Scientist: How does a binder grip a site built largely from short nonpolar side chains, glycines and exposed loop backbone, with few charges to pair with? That is the problem around the active site of thioredoxin, a small redox protein, here from Pseudomonadota.

The target sequence is: MSSNLIVHATDATFEQDVLKSDVPVLLDFWAPWCGPCKMIAPILDEVAAEFEGRLKVVKVNIDENEQTPSQFGVRGIPTLMVFKDGQNVATKVGALAKGQLVAFVNASI

The starting minibinder, 73 residues long, is: SNAEHFYYLMRFENIMYEELKDRLSHDEMFEAFQKFQERFERYRRSMSPREVFRRLRRDFREYLRERGLRFRR

Structure prediction before any mutation:
Amino acid sequence: MSSNLIVHATDATFEQDVLKSDVPVLLDFWAPWCGPCKMIAPILDEVAAEFEGRLKVVKVNIDENEQTPSQFGVRGIPTLMVFKDGQNVATKVGALAKGQLVAFVNASI
Amino acid sequence: SNAEHFYYLMRFENIMYEELKDRLSHDEMFEAFQKFQERFERYRRSMSPREVFRRLRRDFREYLRERGLRFRR
Repeated sequence: MSSNLIVHATDATFEQDVLKSDVPVLLDFWAPWCGPCKMIAPILDEVAAEFEGRLKVVKVNIDENEQTPSQFGVRGIPTLMVFKDGQNVATKVGALAKGQLVAFVNASI
Repeated sequence: SNAEHFYYLMRFENIMYEELKDRLSHDEMFEAFQKFQERFERYRRSMSPREVFRRLRRDFREYLRERGLRFRR
């Protein structure tokens, strides 16, 4: 059940994918070696589908992109952030169950 | 520092994931992660990064024992 709704941003595309997005963004900083990141990946697919048109879900692989994690002070993964009008308005470090993630998004948009 | 605390949280969560995968349901694993994230936030207010890491590992050993589990190897 792959989701084509997930945007995979890079350091080069981050501004366009996240900061200049027309809708709020749920941003996930992750890496392939991160077990908890793998746990939440299918939940992110579900949230992307449920919030289609109201939220853009973006992932940044920290192994492949060094500038963006540094810019936002990311030191642990997964790190979830909500961006609204180019501003980081909420941050949560660590894996979340689906209900918690939905609540985190709804409180922030 | 905040960065060092979160580095140790990441290390601890990977230990938890490896110990619990295939032993607990998905829901049970998320409950465990939430429980230890709450403890991390409490402990880091007054403990160094290494102290927090040691305390979380000690708590996790007890968590496993309560469920009849032990660390693998």

Colleague: Everything we say about structures and binding comes from computed predictions rather than measurements. The starting design has no reliably predicted position on the target. It serves as the baseline, meaning the best design so far, from which each mutant is made and against which it is judged.

Scientist: What does Y7E/N14T, in the binder's first helix, do?

Colleague: Predicted affinity falls. An aromatic ring gives way to an acid, and an amide to a branched alcohol. Neither design is placed with confidence, so contacts cannot explain the loss.

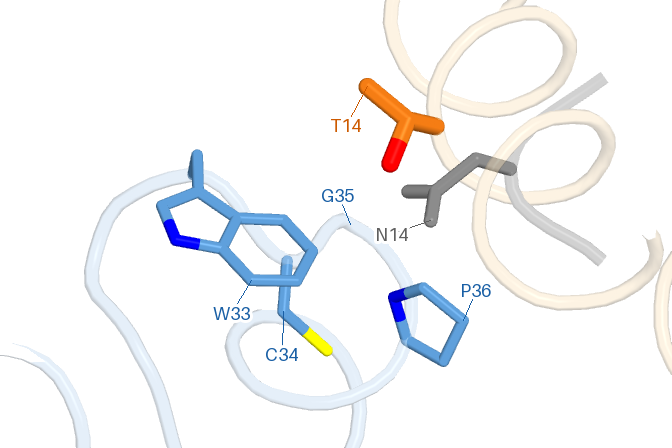
Binder replacement N14T is shown near target W33, C34, G35 and P36, with the old side chain gray, the new one orange and target residues blue. Only one of the repeated predictions is pictured each time, with dashes for its possible hydrogen bonds; the text counts only contacts that most of the models share.

Scientist: And N14E/Y17L, in the same helix?

Colleague: The calculation disfavors it. This mutant adds a negative charge and trades a phenol ring for an aliphatic side chain. Its placement is again uncertain, so the cause stays open, and the starting design remains the baseline.

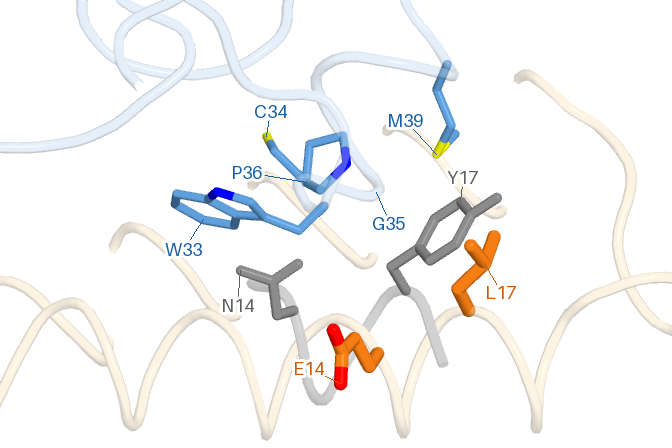
Binder replacements N14E and Y17L appear with target W33, G35, P36 and M39.

Scientist: What about F30I, in the second helix?

Colleague: Predicted affinity rises, and F30I is carried forward. The binder now takes up a defined position, with its I30 resting against target L96 and A97. I infer that a compact, branched hydrocarbon fits this nonpolar loop better than a broad ring, although there are no trustworthy phenylalanine contacts to compare.

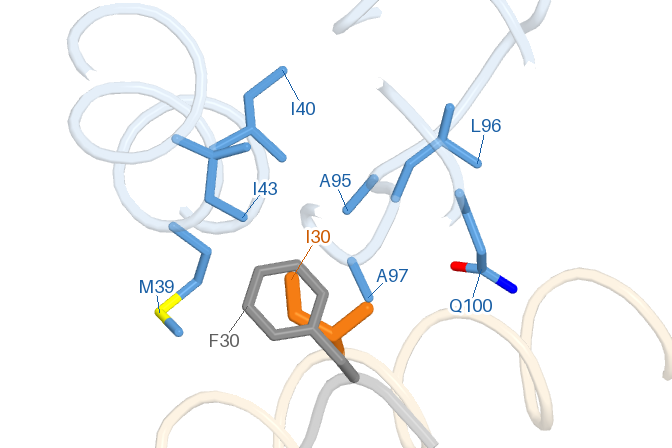
Binder replacement F30I is drawn among target M39, I40, I43, L96 and A97.

Scientist: From that baseline, how does E13K/I30N fare?

Colleague: It is predicted to destabilize the complex greatly. In the baseline, binder E13 in the first helix lies against target P36, and binder I30 against target L96 and A97; the mutant has no dependable placement. A polar amide may suit that nonpolar loop poorly, but the charge reversal could also be responsible.

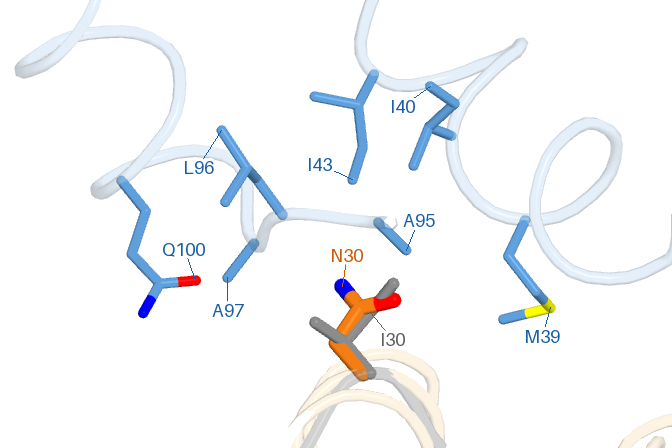
Binder replacement I30N is laid onto the earlier design's pose, beside target M39, A95, L96 and A97.

Scientist: Suppose those positions take E13L/I30V instead?

Colleague: Predicted affinity falls. The model no longer settles on an arrangement, so the contacts with target P36, L96 and A97 are in doubt. Valine is a carbon shorter than isoleucine and may fill the space less well, while leucine removes the glutamate's charge. Either could matter.

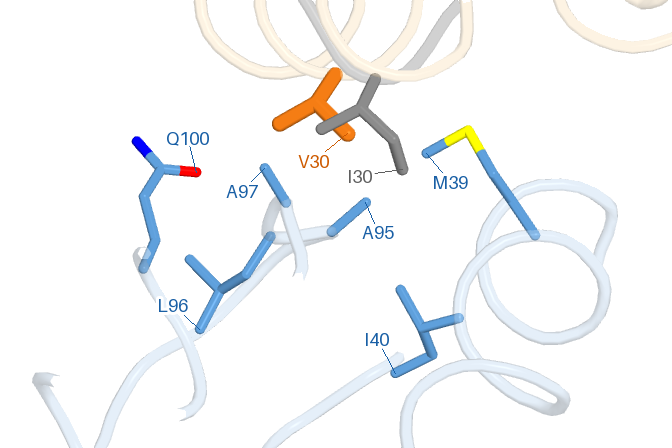
Binder replacement I30V is shown with target M39, I40, L96 and A97.

Scientist: What happens with M29L/L64M?

Colleague: That pair is disfavored by the calculation. Binder M29, in the second helix, leans on target M39, whereas binder L64, in the third, has no consistent target contact. The mutant's docking becomes uncertain. Leucine might fit target M39 less well, or the other replacement might disturb the binder's own packing.

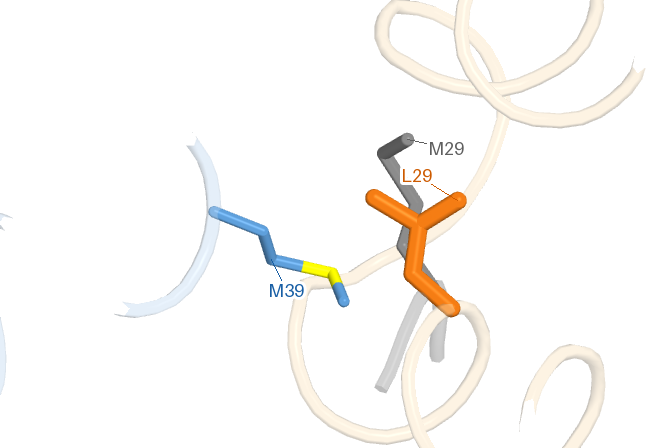
Binder replacement M29L appears beside target M39.

Scientist: And M10S/Q37R?

Colleague: Predicted affinity is about unchanged, so the baseline stays. Binder M10, in the first helix, nestles against target W33 and I77, while serine only grazes W33. Binder Q37, in the second, hydrogen-bonds to the backbone of target V93, while arginine brushes target I77, V93 and G94. A close approach between two positive residues, binder R44 and target R75, also disappears, and that relief may offset the lost contacts.

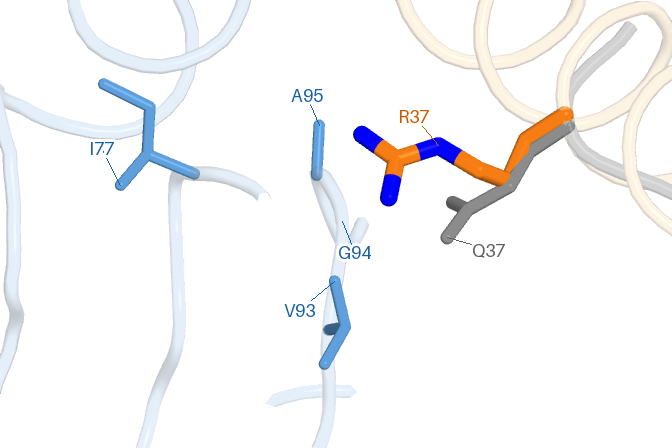
Binder replacement Q37R is drawn with target I77, V93, G94 and A95.

Scientist: How does Y17E/Q34Y compare?

Colleague: Predicted affinity falls steeply. Binder Y17 covers target G35, K38 and M39, and binder Q34, in the second helix, hydrogen-bonds to target Q100 and the backbone of target A95. The mutant cannot be placed reliably. Glutamate lacks the ring's flat packing surface and tyrosine lacks the amide's bonding geometry, so both are plausible causes.

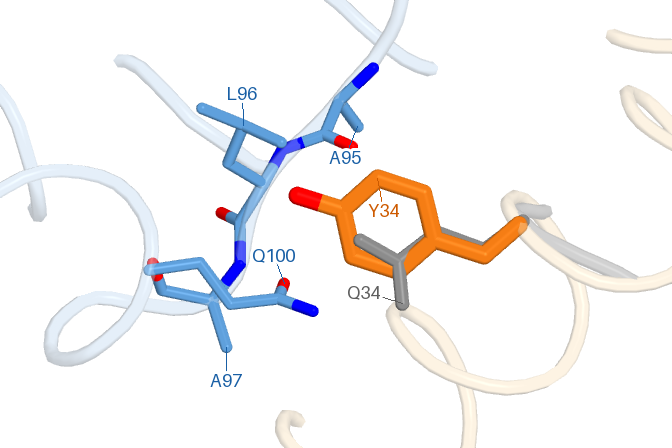
Binder replacement Q34Y is overlaid on the earlier design's pose, with target A95, L96, A97 and Q100.

Scientist: What does F6L/F33M give?

Colleague: The calculation strongly disfavors it. Binder F6, in the first helix, lies along target R75, and binder F33, in the second, presses on target P36 and M39. Without them, no clear binding arrangement emerges. Aromatic faces often pair well with arginine and proline, so hydrophobicity alone may not suffice at one or both positions.

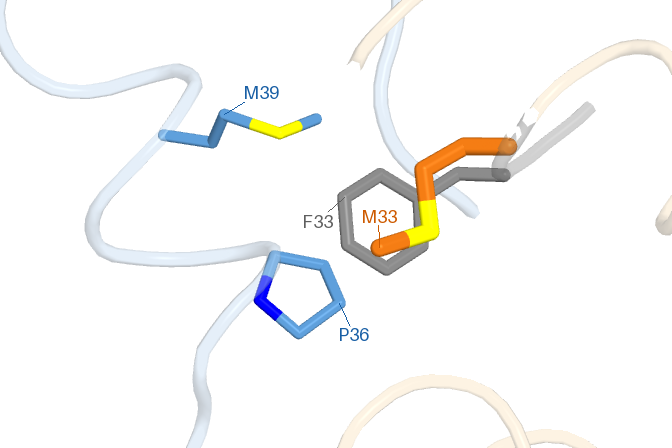
Binder replacement F33M is shown with target P36 and M39.

Scientist: And Q34S by itself?

Colleague: It is predicted to destabilize the complex severely, and here a single replacement is responsible. The binder loses its defined position. Glutamine reaches target Q100 and the backbone of target A95; serine can also form hydrogen bonds, but is probably too short to span that gap.

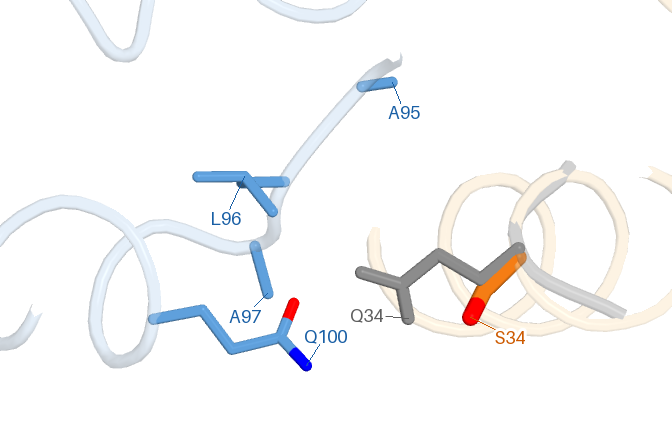
Binder replacement Q34S is laid onto the earlier design's pose, near target A95, L96, A97 and Q100.

Scientist: What about H26V/Q37R, both in the second helix?

Colleague: This mutant is favored by the calculation and becomes the baseline, keeping F30I. Binder H26 hydrogen-bonds to the backbone of target M39 and sits against target M39 and I43, whereas valine only skims M39. At binder position 37, the bond to the backbone of target V93 gives way to arginine lying over target G94. These contacts do not readily explain the gain, and neither replacement can take sole credit.

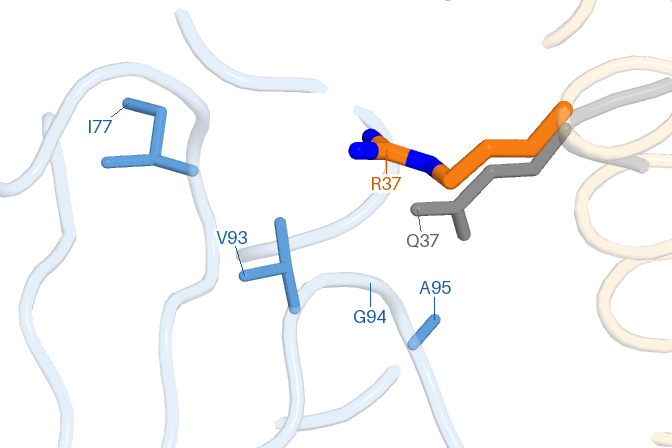
Binder replacement Q37R appears alongside target I77, V93, G94 and A95.

Scientist: On that background, what does M29F do?

Colleague: Predicted affinity falls sharply. Both methionine and phenylalanine contact target M39, so merely keeping a contact is not enough. My inference is that the rigid, bulky ring is hard to accommodate here.

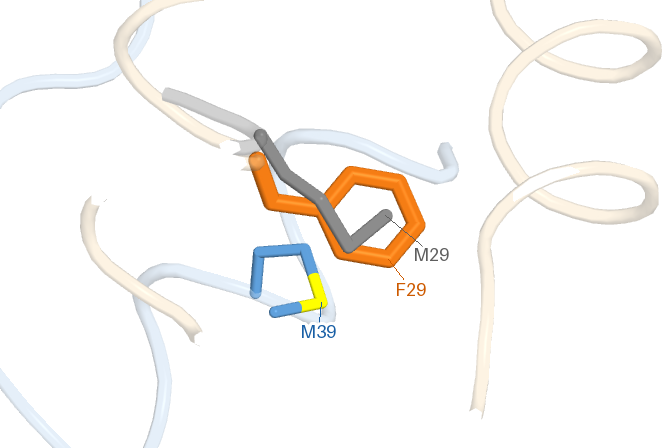
Binder replacement M29F is drawn next to target M39.

Scientist: How about N2D, in the binder's N-terminal loop?

Colleague: The calculation is essentially indifferent, and the baseline keeps N2. Asparagine makes only glancing contact with target R75, while aspartate forms a salt bridge with it. An ion pair near a chain end may gain little, because water competes for both charges.

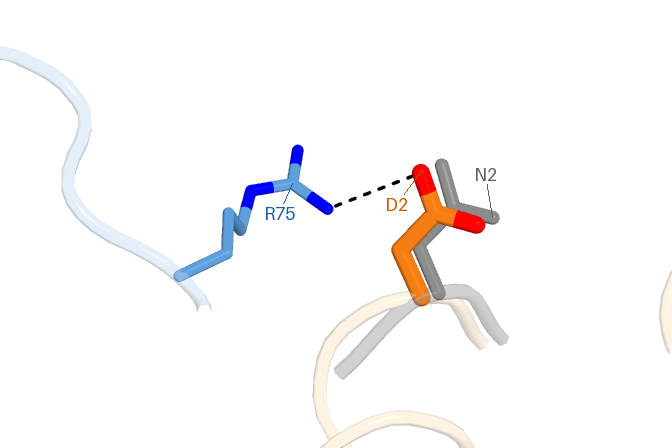
Binder replacement N2D is shown with target R75.

Scientist: And I15L, in the first helix?

Colleague: Predicted affinity holds about level, so it is not adopted. Neither side chain touches the target consistently, and exchanging these similar hydrocarbons presumably leaves the interface alone.

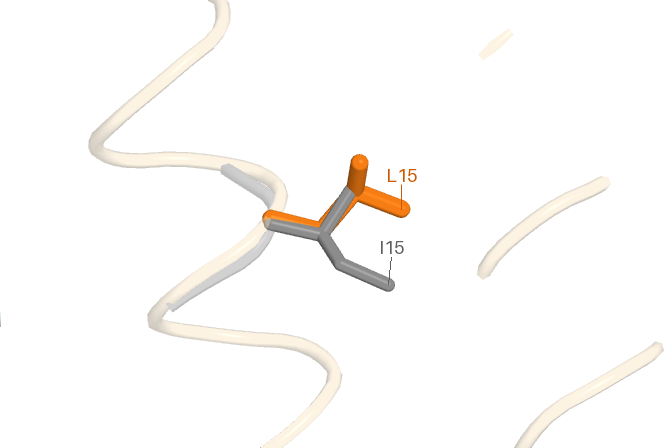
Binder replacement I15L is shown with no target residue close enough to draw.

Scientist: What comes of E13H/D27N?

Colleague: A large destabilization of the complex is predicted. Histidine still meets target P36, as glutamate does, and binder position 27, in the second helix, just brushes target A97 either way. Elsewhere, binder Y17 loses its contact with target K38. Both replacements remove a negative charge, so altered electrostatics may contribute along with that lost packing, but their effects cannot be separated.

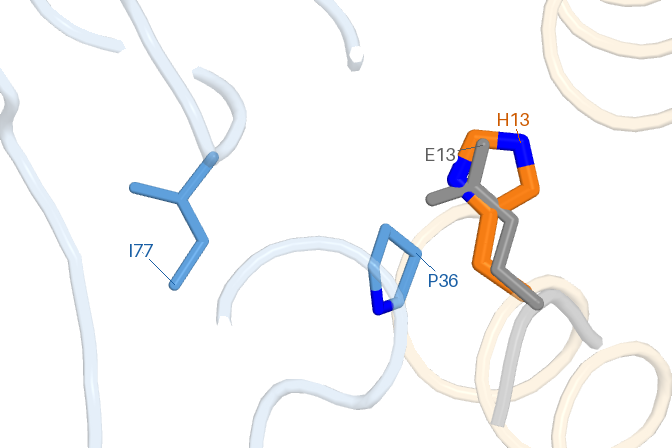
Binder replacement E13H appears with target P36 and I77.

Scientist: How does M29V/L64M fare?

Colleague: Predicted affinity rises, and both replacements join the baseline. Valine preserves the contact with target M39, while binder position 64 still makes no lasting contact with the target. A compact side chain at binder position 29 may fit best, which would agree with the leucine and phenylalanine results. Still, the leucine mutant has a different background, and L64M is not tested alone.

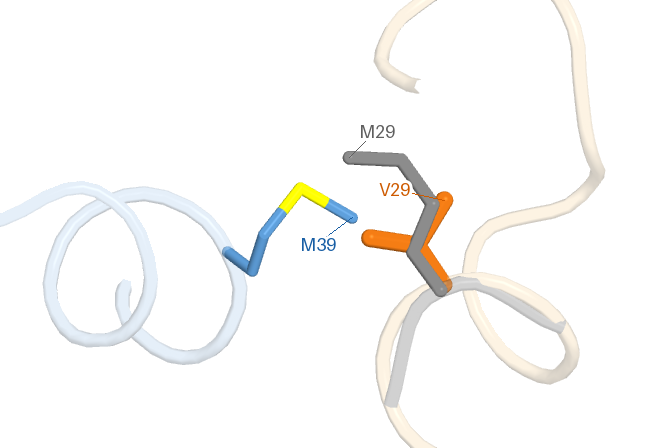
Binder replacement M29V is drawn beside target M39.

Scientist: What does I15L do on this baseline?

Colleague: It is neither favored nor disfavored by the calculation, so binder I15 stays. As before, neither isomer engages the target steadily, which probably explains the tolerance.

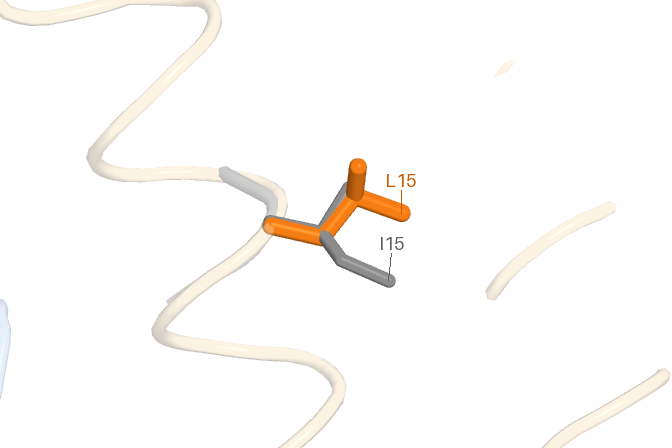
Binder replacement I15L appears without any target residue near enough to be drawn.

Scientist: And N2D on this background?

Colleague: Predicted affinity scarcely moves, and the baseline is kept. A light touch on target R75 again becomes a salt bridge, whose attraction may be cancelled by the cost of stripping water from the charges.

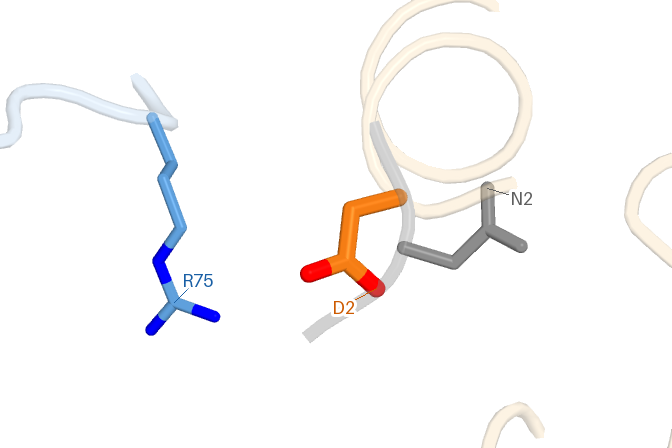
Binder replacement N2D is drawn alongside target R75.

Scientist: Which design is best overall?

Colleague: The one carrying H26V/M29V/I30 together with R37 and M64, that is, H26V/M29V/F30I/Q37R/L64M relative to the start. Its predicted affinity is far higher than the starting design's, and its interface is modelled with confidence.

Its sequence is: SNAEHFYYLMRFENIMYEELKDRLSVDEVIEAFQKFRERFERYRRSMSPREVFRRLRRDFREYMRERGLRFRR

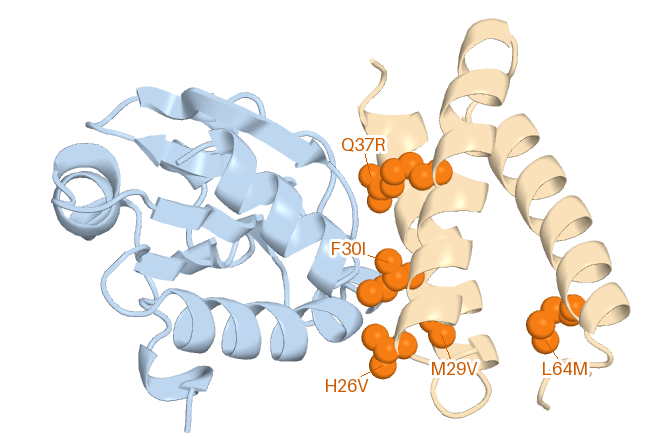
The whole final complex is shown with the target pale blue, the binder pale orange and the side chains that differ from the start as orange spheres.

Scientist: So what does this target want from a binder?

Colleague: The predictions favor two helices that combine closely fitted nonpolar packing with amides reaching the target's backbone. On the binder's second helix, they favor I30 against target A95, L96 and A97, compact V26 and V29 against target M39, and aromatic F33 against target P36 and M39. Binder Q34 supplies hydrogen bonds to target Q100 and the backbone of target A95.

On the binder's first helix, the favored design sets aromatic F6 against target R75 and G76, and aromatic Y17 across target G35, K38 and M39. Acidic binder E13 lies on target P36, and the amide of binder N14 bonds to the backbone of target W33 and G35. Binder M10 covers target W33 and I77, though serine is tolerated there alongside Q37R.

Single replacements give the clearest guidance: the calculation disfavors phenylalanine at binder positions 29 and 30, and shortening Q34 to serine. Paired replacements suggest, less firmly, keeping binder E13, N14 and the rings at 6, 17 and 33, and avoiding a smaller or polar residue at 30. An added salt bridge to target R75 from the binder's terminal loop brings no clear predicted gain.